# Minibinder replacements against a Mycobacteriales twin-arginine translocation pathway signal protein

The target is the twin-arginine translocation pathway signal protein from Mycobacteriales.

Target sequence: MSTAIESEDRDAADPDADSVSAESPAAESASTPPTRTGRTRTALAWIREHRSGLGIGALGTLAVASVVAATTLYFTDYRTDQQTDDSAQKAASAAASNGSVAILSYAPDTLDHDLGNAKSFITGDFATYYGQFTDQVVAPAAKDKAVKTAATVVRSAVQEMHPDSAVVLVFINQTTTTKDKPDPSMTSSSVKVSLRRVGGEWKISAFDPV

Starting binder: SLEEHIRRLEELARRLHRAYERKRRYGEGMEEVMRLLRQMSEVISKIFDEDPAVGNELLSYYHMPSHILPQ

In silico complex, binder last:
Amino acid sequence: MSTAIESEDRDAADPDADSVSAESPAAESASTPPTRTGRTRTALAWIREHRSGLGIGALGTLAVASVVAATTLYFTDYRTDQQTDDSAQKAASAAASNGSVAILSYAPDTLDHDLGNAKSFITGDFATYYGQFTDQVVAPAAKDKAVKTAATVVRSAVQEMHPDSAVVLVFINQTTTTKDKPDPSMTSSSVKVSLRRVGGEWKISAFDPV
Amino acid sequence: SLEEHIRRLEELARRLHRAYERKRRYGEGMEEVMRLLRQMSEVISKIFDEDPAVGNELLSYYHMPSHILPQ
């Protein structure tokens, strides 16, 4: 099995040996740079002025303006998008997480409540299927085998975000007991949760494994 | 055997997919859908008797509509 594989050698986020050695090279004795610094720049400035001081100044101004504009646009767009998308993403993510927990959690003694609660998070063809599957398959199993399962969200991540639709990845642990196996067993799963805004609320329209 | 029951469940799922597709396209087959769901319930019950952990995994698997509903 691939168990050990996911141990995530990705720690290998090799921070390049730390920028490495600091340019150990400094050893090039920079040796002695007595006059090469200040005086050289003065000469270059004079040459620049002679050839086309207006053009070089214009390029420098344009470069600075470009950097300022890019930085401003980046932070403005990033912050504005983040605030607007951040609030919407949190709402969609919460709906996906809470709905996933409700869909995958039930017990024999609270079954009708559990299934009804889960339906409140769902819409569309999924809601119809959920009702039929739970009535014909889940309810008999929960009653006859005393199936009790509880789901918790390990983490979630928004994959797509649009004004009226979203896709959220949800990583779930389920703990299950049955009459014949009262010791809890745990199952992990990853689900792609598709959501739509219905009446101003996020509802789950699809629930797909990844 | 457990493997035999799992294969039966997969077969029922494929038939159920087609039954839902007929229902969506022609408005027919609700009785077939319900019959197939009851047969799935029976097979899942047998799987639970043999291995409750596998039974739960399959119950959760088929809880997800993409394994059954037409796209």
């Amino acid at each position: 099995m691939s168990t050990a594989i996911e141990s995530e050698d990705r720690d290998a986020a090799d921070p390049d040996a730390d920028s490495v050695s600091a340019e150990s090279p400094a050893a090039e004795s920079a040796s002695t740079p007595p006059t090469r610094t200040g005086r050289t720049r003065t000469a270059l400035a004079w040459i620049r002025e002679h050839r086309s001081g207006l053009g070089i100044g214009a390029l420098g101004t344009l470069a600075v303006a470009s950097v300022v504009a890019a930085t401003t646009l980046y932070f403005t767009d990033y912050r504005t998008d983040q605030q607007t998308d951040d609030s919407a993403q949190k709402a969609a993510s919460a709906a996906a997480s809470n709905g996933s927990v409700a869909i995958l959690s039930y017990a024999p003694d609270t079954l009708d409540h559990d299934l009804g609660n889960a339906k409140s998070f769902i819409t569309g063809d999924f809601a119809t299927y959920y009702g039929q599957f739970t009535d014909q398959v889940v309810a008999p199993a929960a009653k006859d085998k005393a199936v009790k399962t509880a789901a918790t969200v390990v983490r979630s991540a928004v994959q797509e975000m649009h004004p009226d639709s979203a896709v959220v990845l949800v990583f779930i642990n389920q703990t299950t007991t049955t009459k014949d196996k009262p010791d809890p067993s745990m199952t992990s799963s990853s689900v792609k949760v598709s959501l739509r805004r219905v009446g101003g609320e996020w509802k789950i329209s699809a629930f797909d494994p990844v | 055997s457990l493997e035999e029951h799992i294969r039966r469940l997969e077969e029922l799922a494929r038939r159920l997919h087609r039954a839902y597709e007929r229902k969506r396209r022609y408005g027919e087959g609700m009785e077939e859908v319900m019959r197939l769901l009851r047969q799935m319930s029976e097979v899942i019950s047998k799987i639970f008797d043999e291995d409750p952990a596998v039974g739960n995994e399959l119950l959760s698997y088929y809880h997800m509509p993409s394994h059954i509903l037409p796209q």

Every structure and outcome here reflects a computed picture of the interface, and none has been measured at the bench.

## Step 1: F48D

F48D is predicted to destabilize the complex severely. Phe48, on the binder's second helix, lies against the target's Lys145 and Val147, and with aspartate there the binder cannot be placed reliably. A carboxylate near lysine may look attractive, but this patch probably needs a broad nonpolar surface. The starting sequence remains the working design.

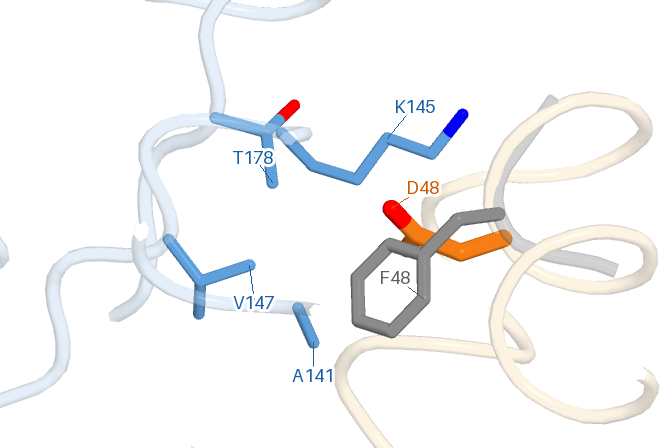
F48D laid onto the earlier pose, with the old side chain in gray, the new one in orange, and target Ala141, Lys145, Val147 and Thr178 in blue. These views use one predicted model apiece and draw its polar contacts as dashes; the description keeps to bonds found in a majority of the models.

## Step 2: Y20S

With Y20S, predicted affinity is far lower. Tyr20, on the binder's first helix, rests on target Tyr129 and hydrogen-bonds to target Gln132. Serine keeps a hydroxyl but is apparently too short to engage either. Binder Leu59 also leaves target Val138, and new contacts from binder Pro52 and Glu57 do not compensate. Tyr20 stays.

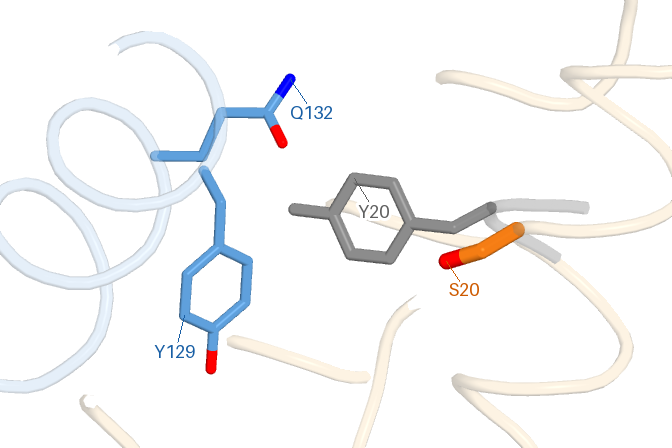
Y20S beside target Tyr129 and Gln132.

## Step 3: S41L

The modelled interaction gets much weaker with S41L. Ser41, in binder helix 2, hydrogen-bonds to the backbone of target Gln136 while touching Val137. Leucine keeps Val137 and reaches target Ala141, but its side chain cannot make that bond. The lost bond, the added bulk or both may be responsible, and serine is retained.

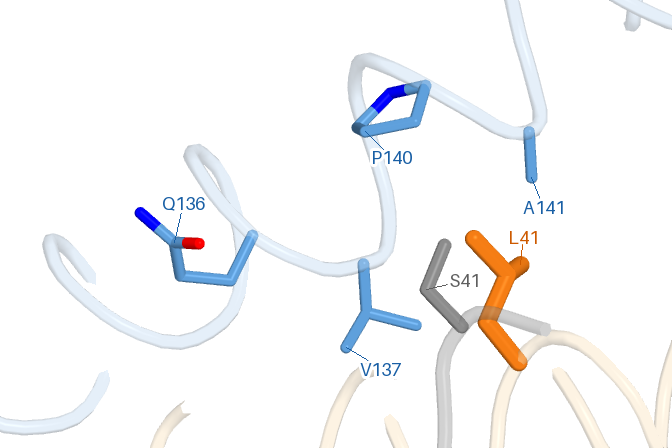
S41L with target Gln136, Val137, Pro140 and Ala141.

## Step 4: Y20F

Y20F lowers predicted affinity. The ring still meets target Tyr129, but the hydrogen bond to target Gln132 goes with the hydroxyl, and binder Met34 loses target Gln136. Since the penalty is milder than with serine, both ring and hydroxyl seem to contribute. The working design keeps tyrosine.

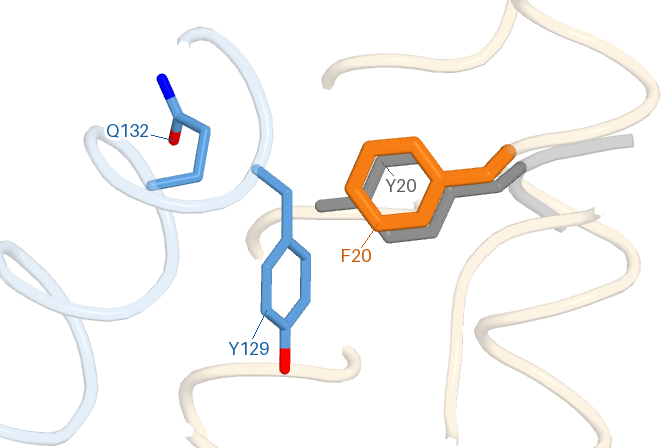
Y20F next to target Tyr129 and Gln132.

## Step 5: I68R

The replacement I68R is predicted to destabilize the complex. Ile68, in the binder's C-terminal loop, leans on target Tyr129, whereas arginine finds no consistent partner. Binder Ser66 and His67 also lose their packing against target Asp208 and Pro209, although binder Tyr61 picks up Pro209. A compact hydrophobe probably seats this loop better, and Ile68 is kept.

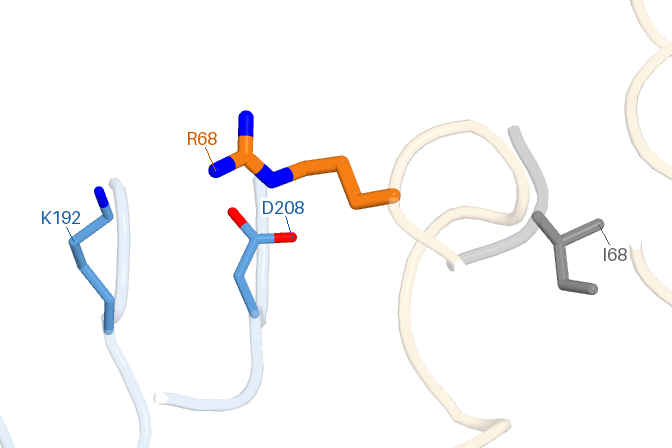
I68R, with the old binder laid onto the new pose, near target Lys192 and Asp208.

## Step 6: L59M

Predicted affinity falls sharply with L59M. Leu59, on binder helix 3, sits against target Val138, while methionine only grazes target Tyr106 and Ala141. Farther away, binder Tyr20 loses its hydrogen bond and binder Met34 its contact with target Gln136. Both side chains are hydrophobic, so leucine's branched shape is the likely requirement. It stays.

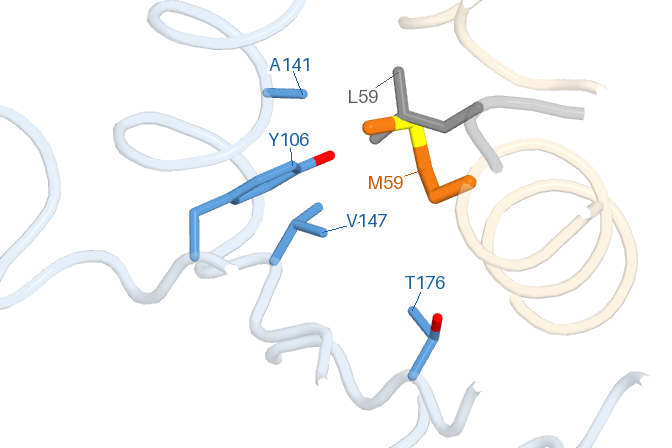
L59M, with the old binder superposed on the new pose, among target Tyr106, Ala141, Val147 and Thr176.

## Step 7: V33Y

V33Y makes the modelled interaction weaker. Val33, in binder helix 2, hardly reaches target Gln132, while tyrosine both lies against it and hydrogen-bonds to it. However, binder Tyr20 loses its own bond to Gln132 and its contact with target Tyr129. The new ring appears to compete with a more useful one, and it is not carried forward.

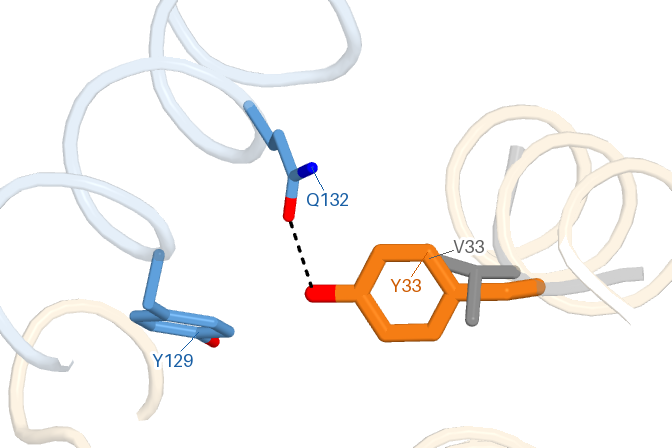
V33Y alongside target Tyr129 and Gln132.

## Step 8: Y62W

With Y62W, the complex is predicted to be less stable. Tyr62, in binder helix 3, contacts target Phe133 and makes a backbone hydrogen bond to target Tyr129. Tryptophan keeps Phe133 but loses the bond, perhaps because the larger ring displaces the main chain. Gains at target Ala141 and Leu104 do not offset this, so Tyr62 remains.

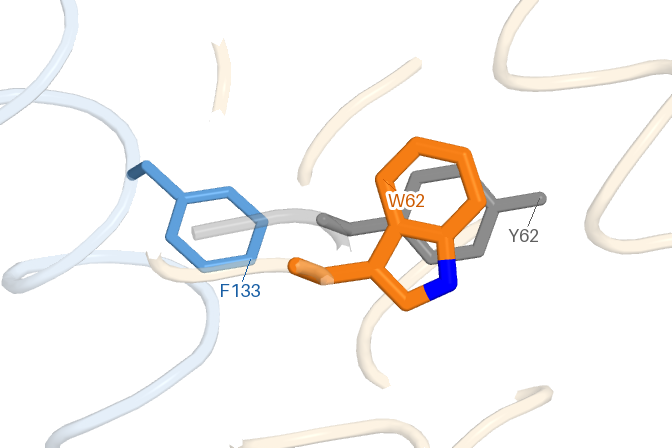
Y62W against target Phe133.

## Step 9: P65I

P65I gives a much lower predicted affinity. Pro65, just past binder helix 3, nestles among the target's Phe126, Tyr129 and Phe207. Isoleucine might seem suited to those rings, yet the prediction yields no trustworthy binding arrangement. Hydrophobicity alone is evidently not enough, and the working design is unchanged.

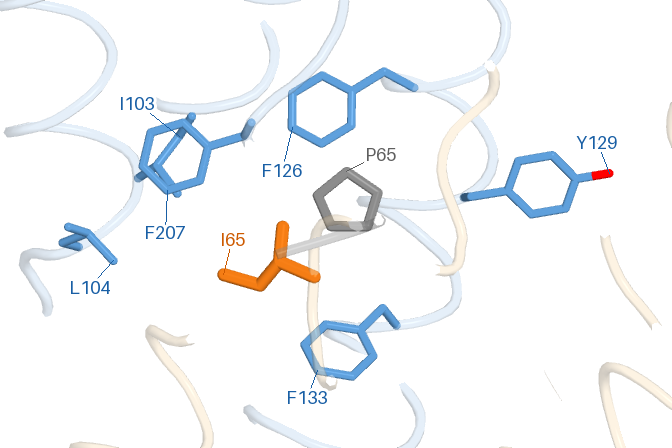
P65I among target residues including Phe126, Tyr129, Phe133 and Phe207.

## Step 10: V33E

V33E leaves predicted affinity about where it was. Valine's marginal touch on target Gln132 gives way to no lasting contact. The pose shifts, bringing binder Glu57 onto target Thr187 while packing at target Val138, Asp208 and Asp125 is lost. The contacts do not explain why this costs so little, but binder position 33 itself seems to contribute little. Valine is kept.

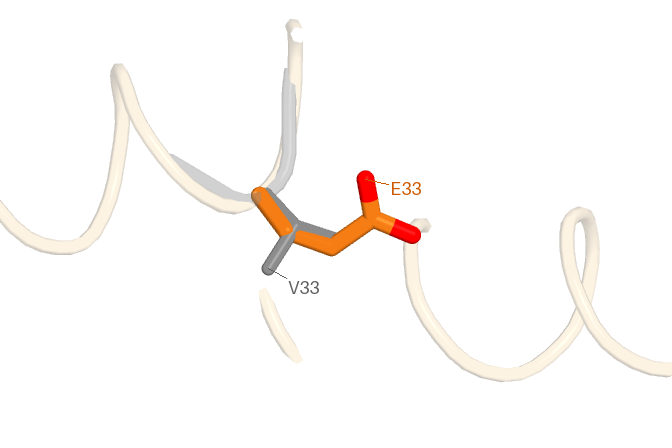
V33E, with the old binder laid onto the new pose and no target residue close enough to draw.

## Step 11: P65V

The modelled interaction weakens greatly with P65V. Of proline's aromatic partners on the target, valine retains only Tyr129, and binder Ser66 and His67 lose their packing against target Asp208 and Pro209. Valine and isoleucine both branch at the beta carbon, which suggests that bulk so near the backbone fits this turn poorly. The replacement is dropped.

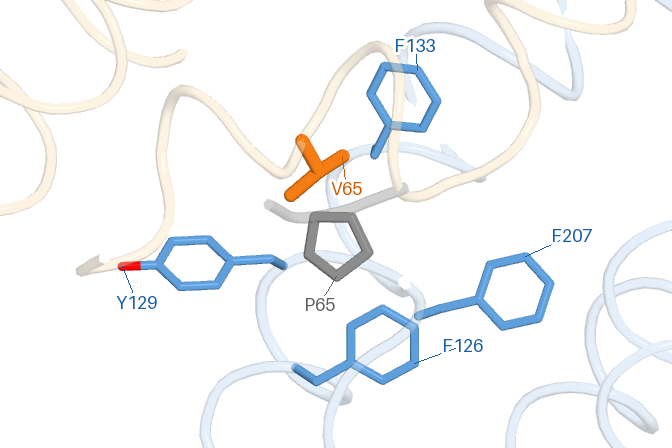
P65V with target Phe126, Tyr129, Phe133 and Phe207.

## Step 12: E57D

E57D has no appreciable effect on the modelled interaction. Glu57, on binder helix 3, only brushes target Thr187, and aspartate does the same. Shortening a peripheral side chain while keeping its charge plausibly matters little. The working design retains glutamate.

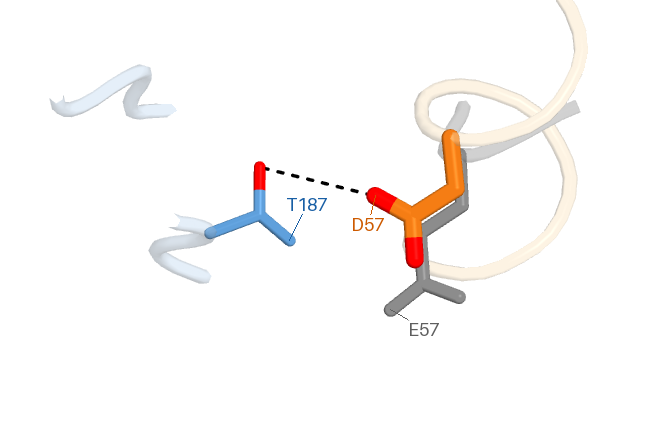
E57D near target Thr187.

## Step 13: P65G

P65G is predicted to stabilize the complex. Glycine gives up proline's aromatic contacts and merely skims target Tyr129, but helix 3 gains elsewhere: binder Leu59 reaches target Val137, binder Tyr61 meets target Pro209, and binder His63 hydrogen-bonds to target Thr134. In exchange, binder His63, His67 and Leu69 release target Ile103, Pro209 and Asp125, respectively.

Glycine can adopt backbone angles that are difficult for proline, valine and isoleucine, and often ends helices. That freedom, or simply its small size, may let helix 3 settle better. P65G enters the working design.

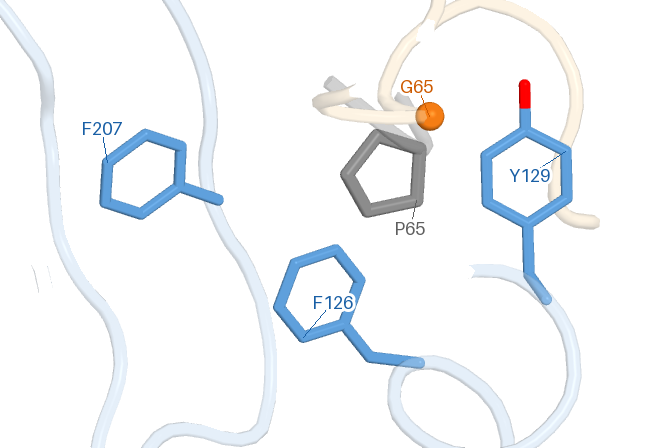
P65G beside target Phe126, Tyr129 and Phe207.

## Step 14: H63L

Predicted affinity is higher with H63L. In the working design, His63 of helix 3 contacts target Tyr130, Phe133 and Val138 and hydrogen-bonds to Thr134. Leucine keeps only Tyr130 and Phe133, so added contacts cannot explain the gain. More likely, this largely nonpolar site prefers leucine because burying a polar imidazole costs more than its hydrogen bond repays. H63L is carried forward with P65G.

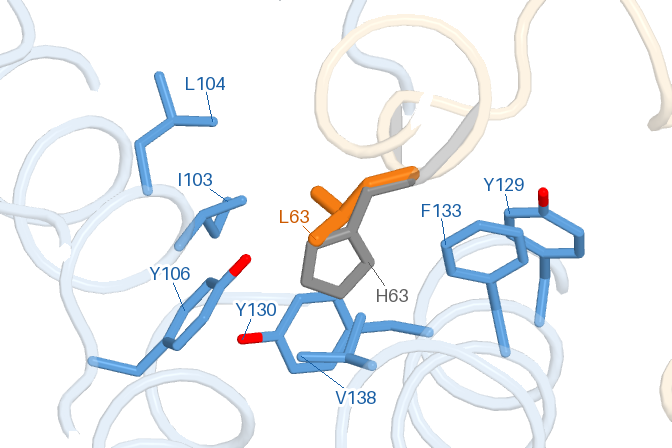
H63L, with the old binder laid onto the new pose, among target residues including Tyr130, Phe133 and Val138.

## Step 15: I44L

After I44L, predicted affinity is essentially unchanged. Either isomer at this position in binder helix 2 makes only glancing contact with target Val137. Binder Leu59 loses its own contact with that valine, at no evident cost. Ile44 stays.

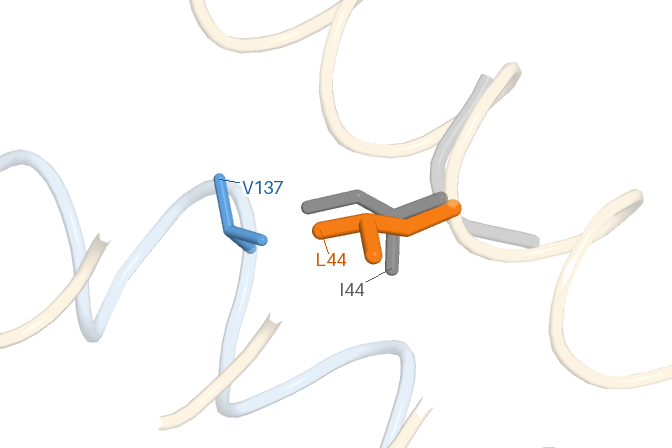
I44L near target Val137.

## Step 16: M34L

M34L leaves the modelled interaction about as strong as before. Met34, in binder helix 2, lies across target Gln132 and Gln136, while leucine reaches only Gln136. Methionine's extra reach thus seems dispensable, but with nothing gained the working design keeps it.

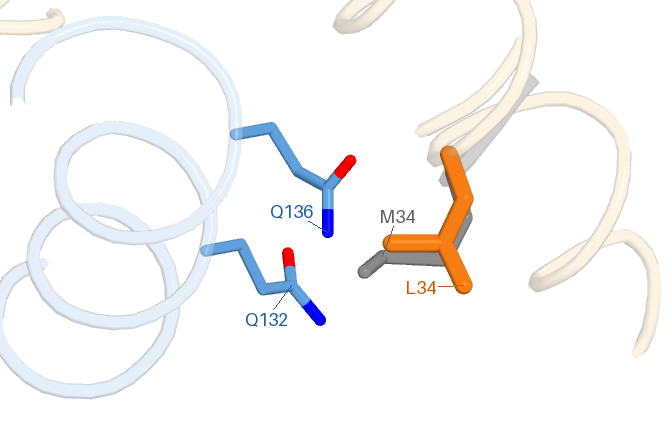
M34L with target Gln132 and Gln136.

## The final design and what the target wants

The best design overall is P65G/H63L, with a confidently modelled interface and far higher predicted affinity than the start.

Final binder: SLEEHIRRLEELARRLHRAYERKRRYGEGMEEVMRLLRQMSEVISKIFDEDPAVGNELLSYYLMGSHILPQ

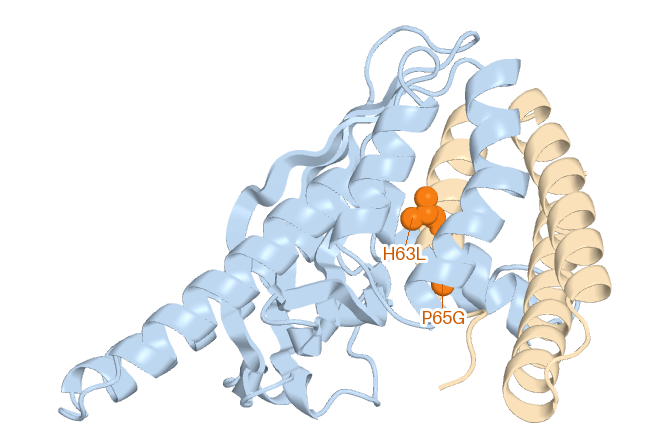
The whole final complex, with the target in pale blue, the binder in pale orange, and side chains that differ from the start as orange spheres.

The predictions favor a binder that covers the target's nonpolar helical surface, around Tyr129, Tyr130, Phe133, Val137 and Val138, with closely fitted side chains. On the binder, that means leucine at 59 and 63, tyrosine at 62 and a hydrophobe such as isoleucine at 68, with glycine at 65 where helix 3 ends. Binder Phe48 provides a further nonpolar anchor against target Lys145, Val147 and Thr178.

Among polar contacts, the predictions favor binder Tyr20, whose hydroxyl reaches target Gln132, and the small Ser41, bonded to the backbone of target Gln136. The final model also has salt bridges from binder Arg24 and Asp49 to target Asp125 and Lys145, though no step tests them.

The binder tolerates conservative replacements at 34, 44 and 57, and glutamate at 33. The modelled results argue against aspartate at 48, arginine at 68, beta-branched residues at 65, methionine at 59, larger side chains at 41 and 62, and a ring at 33 that competes with Tyr20.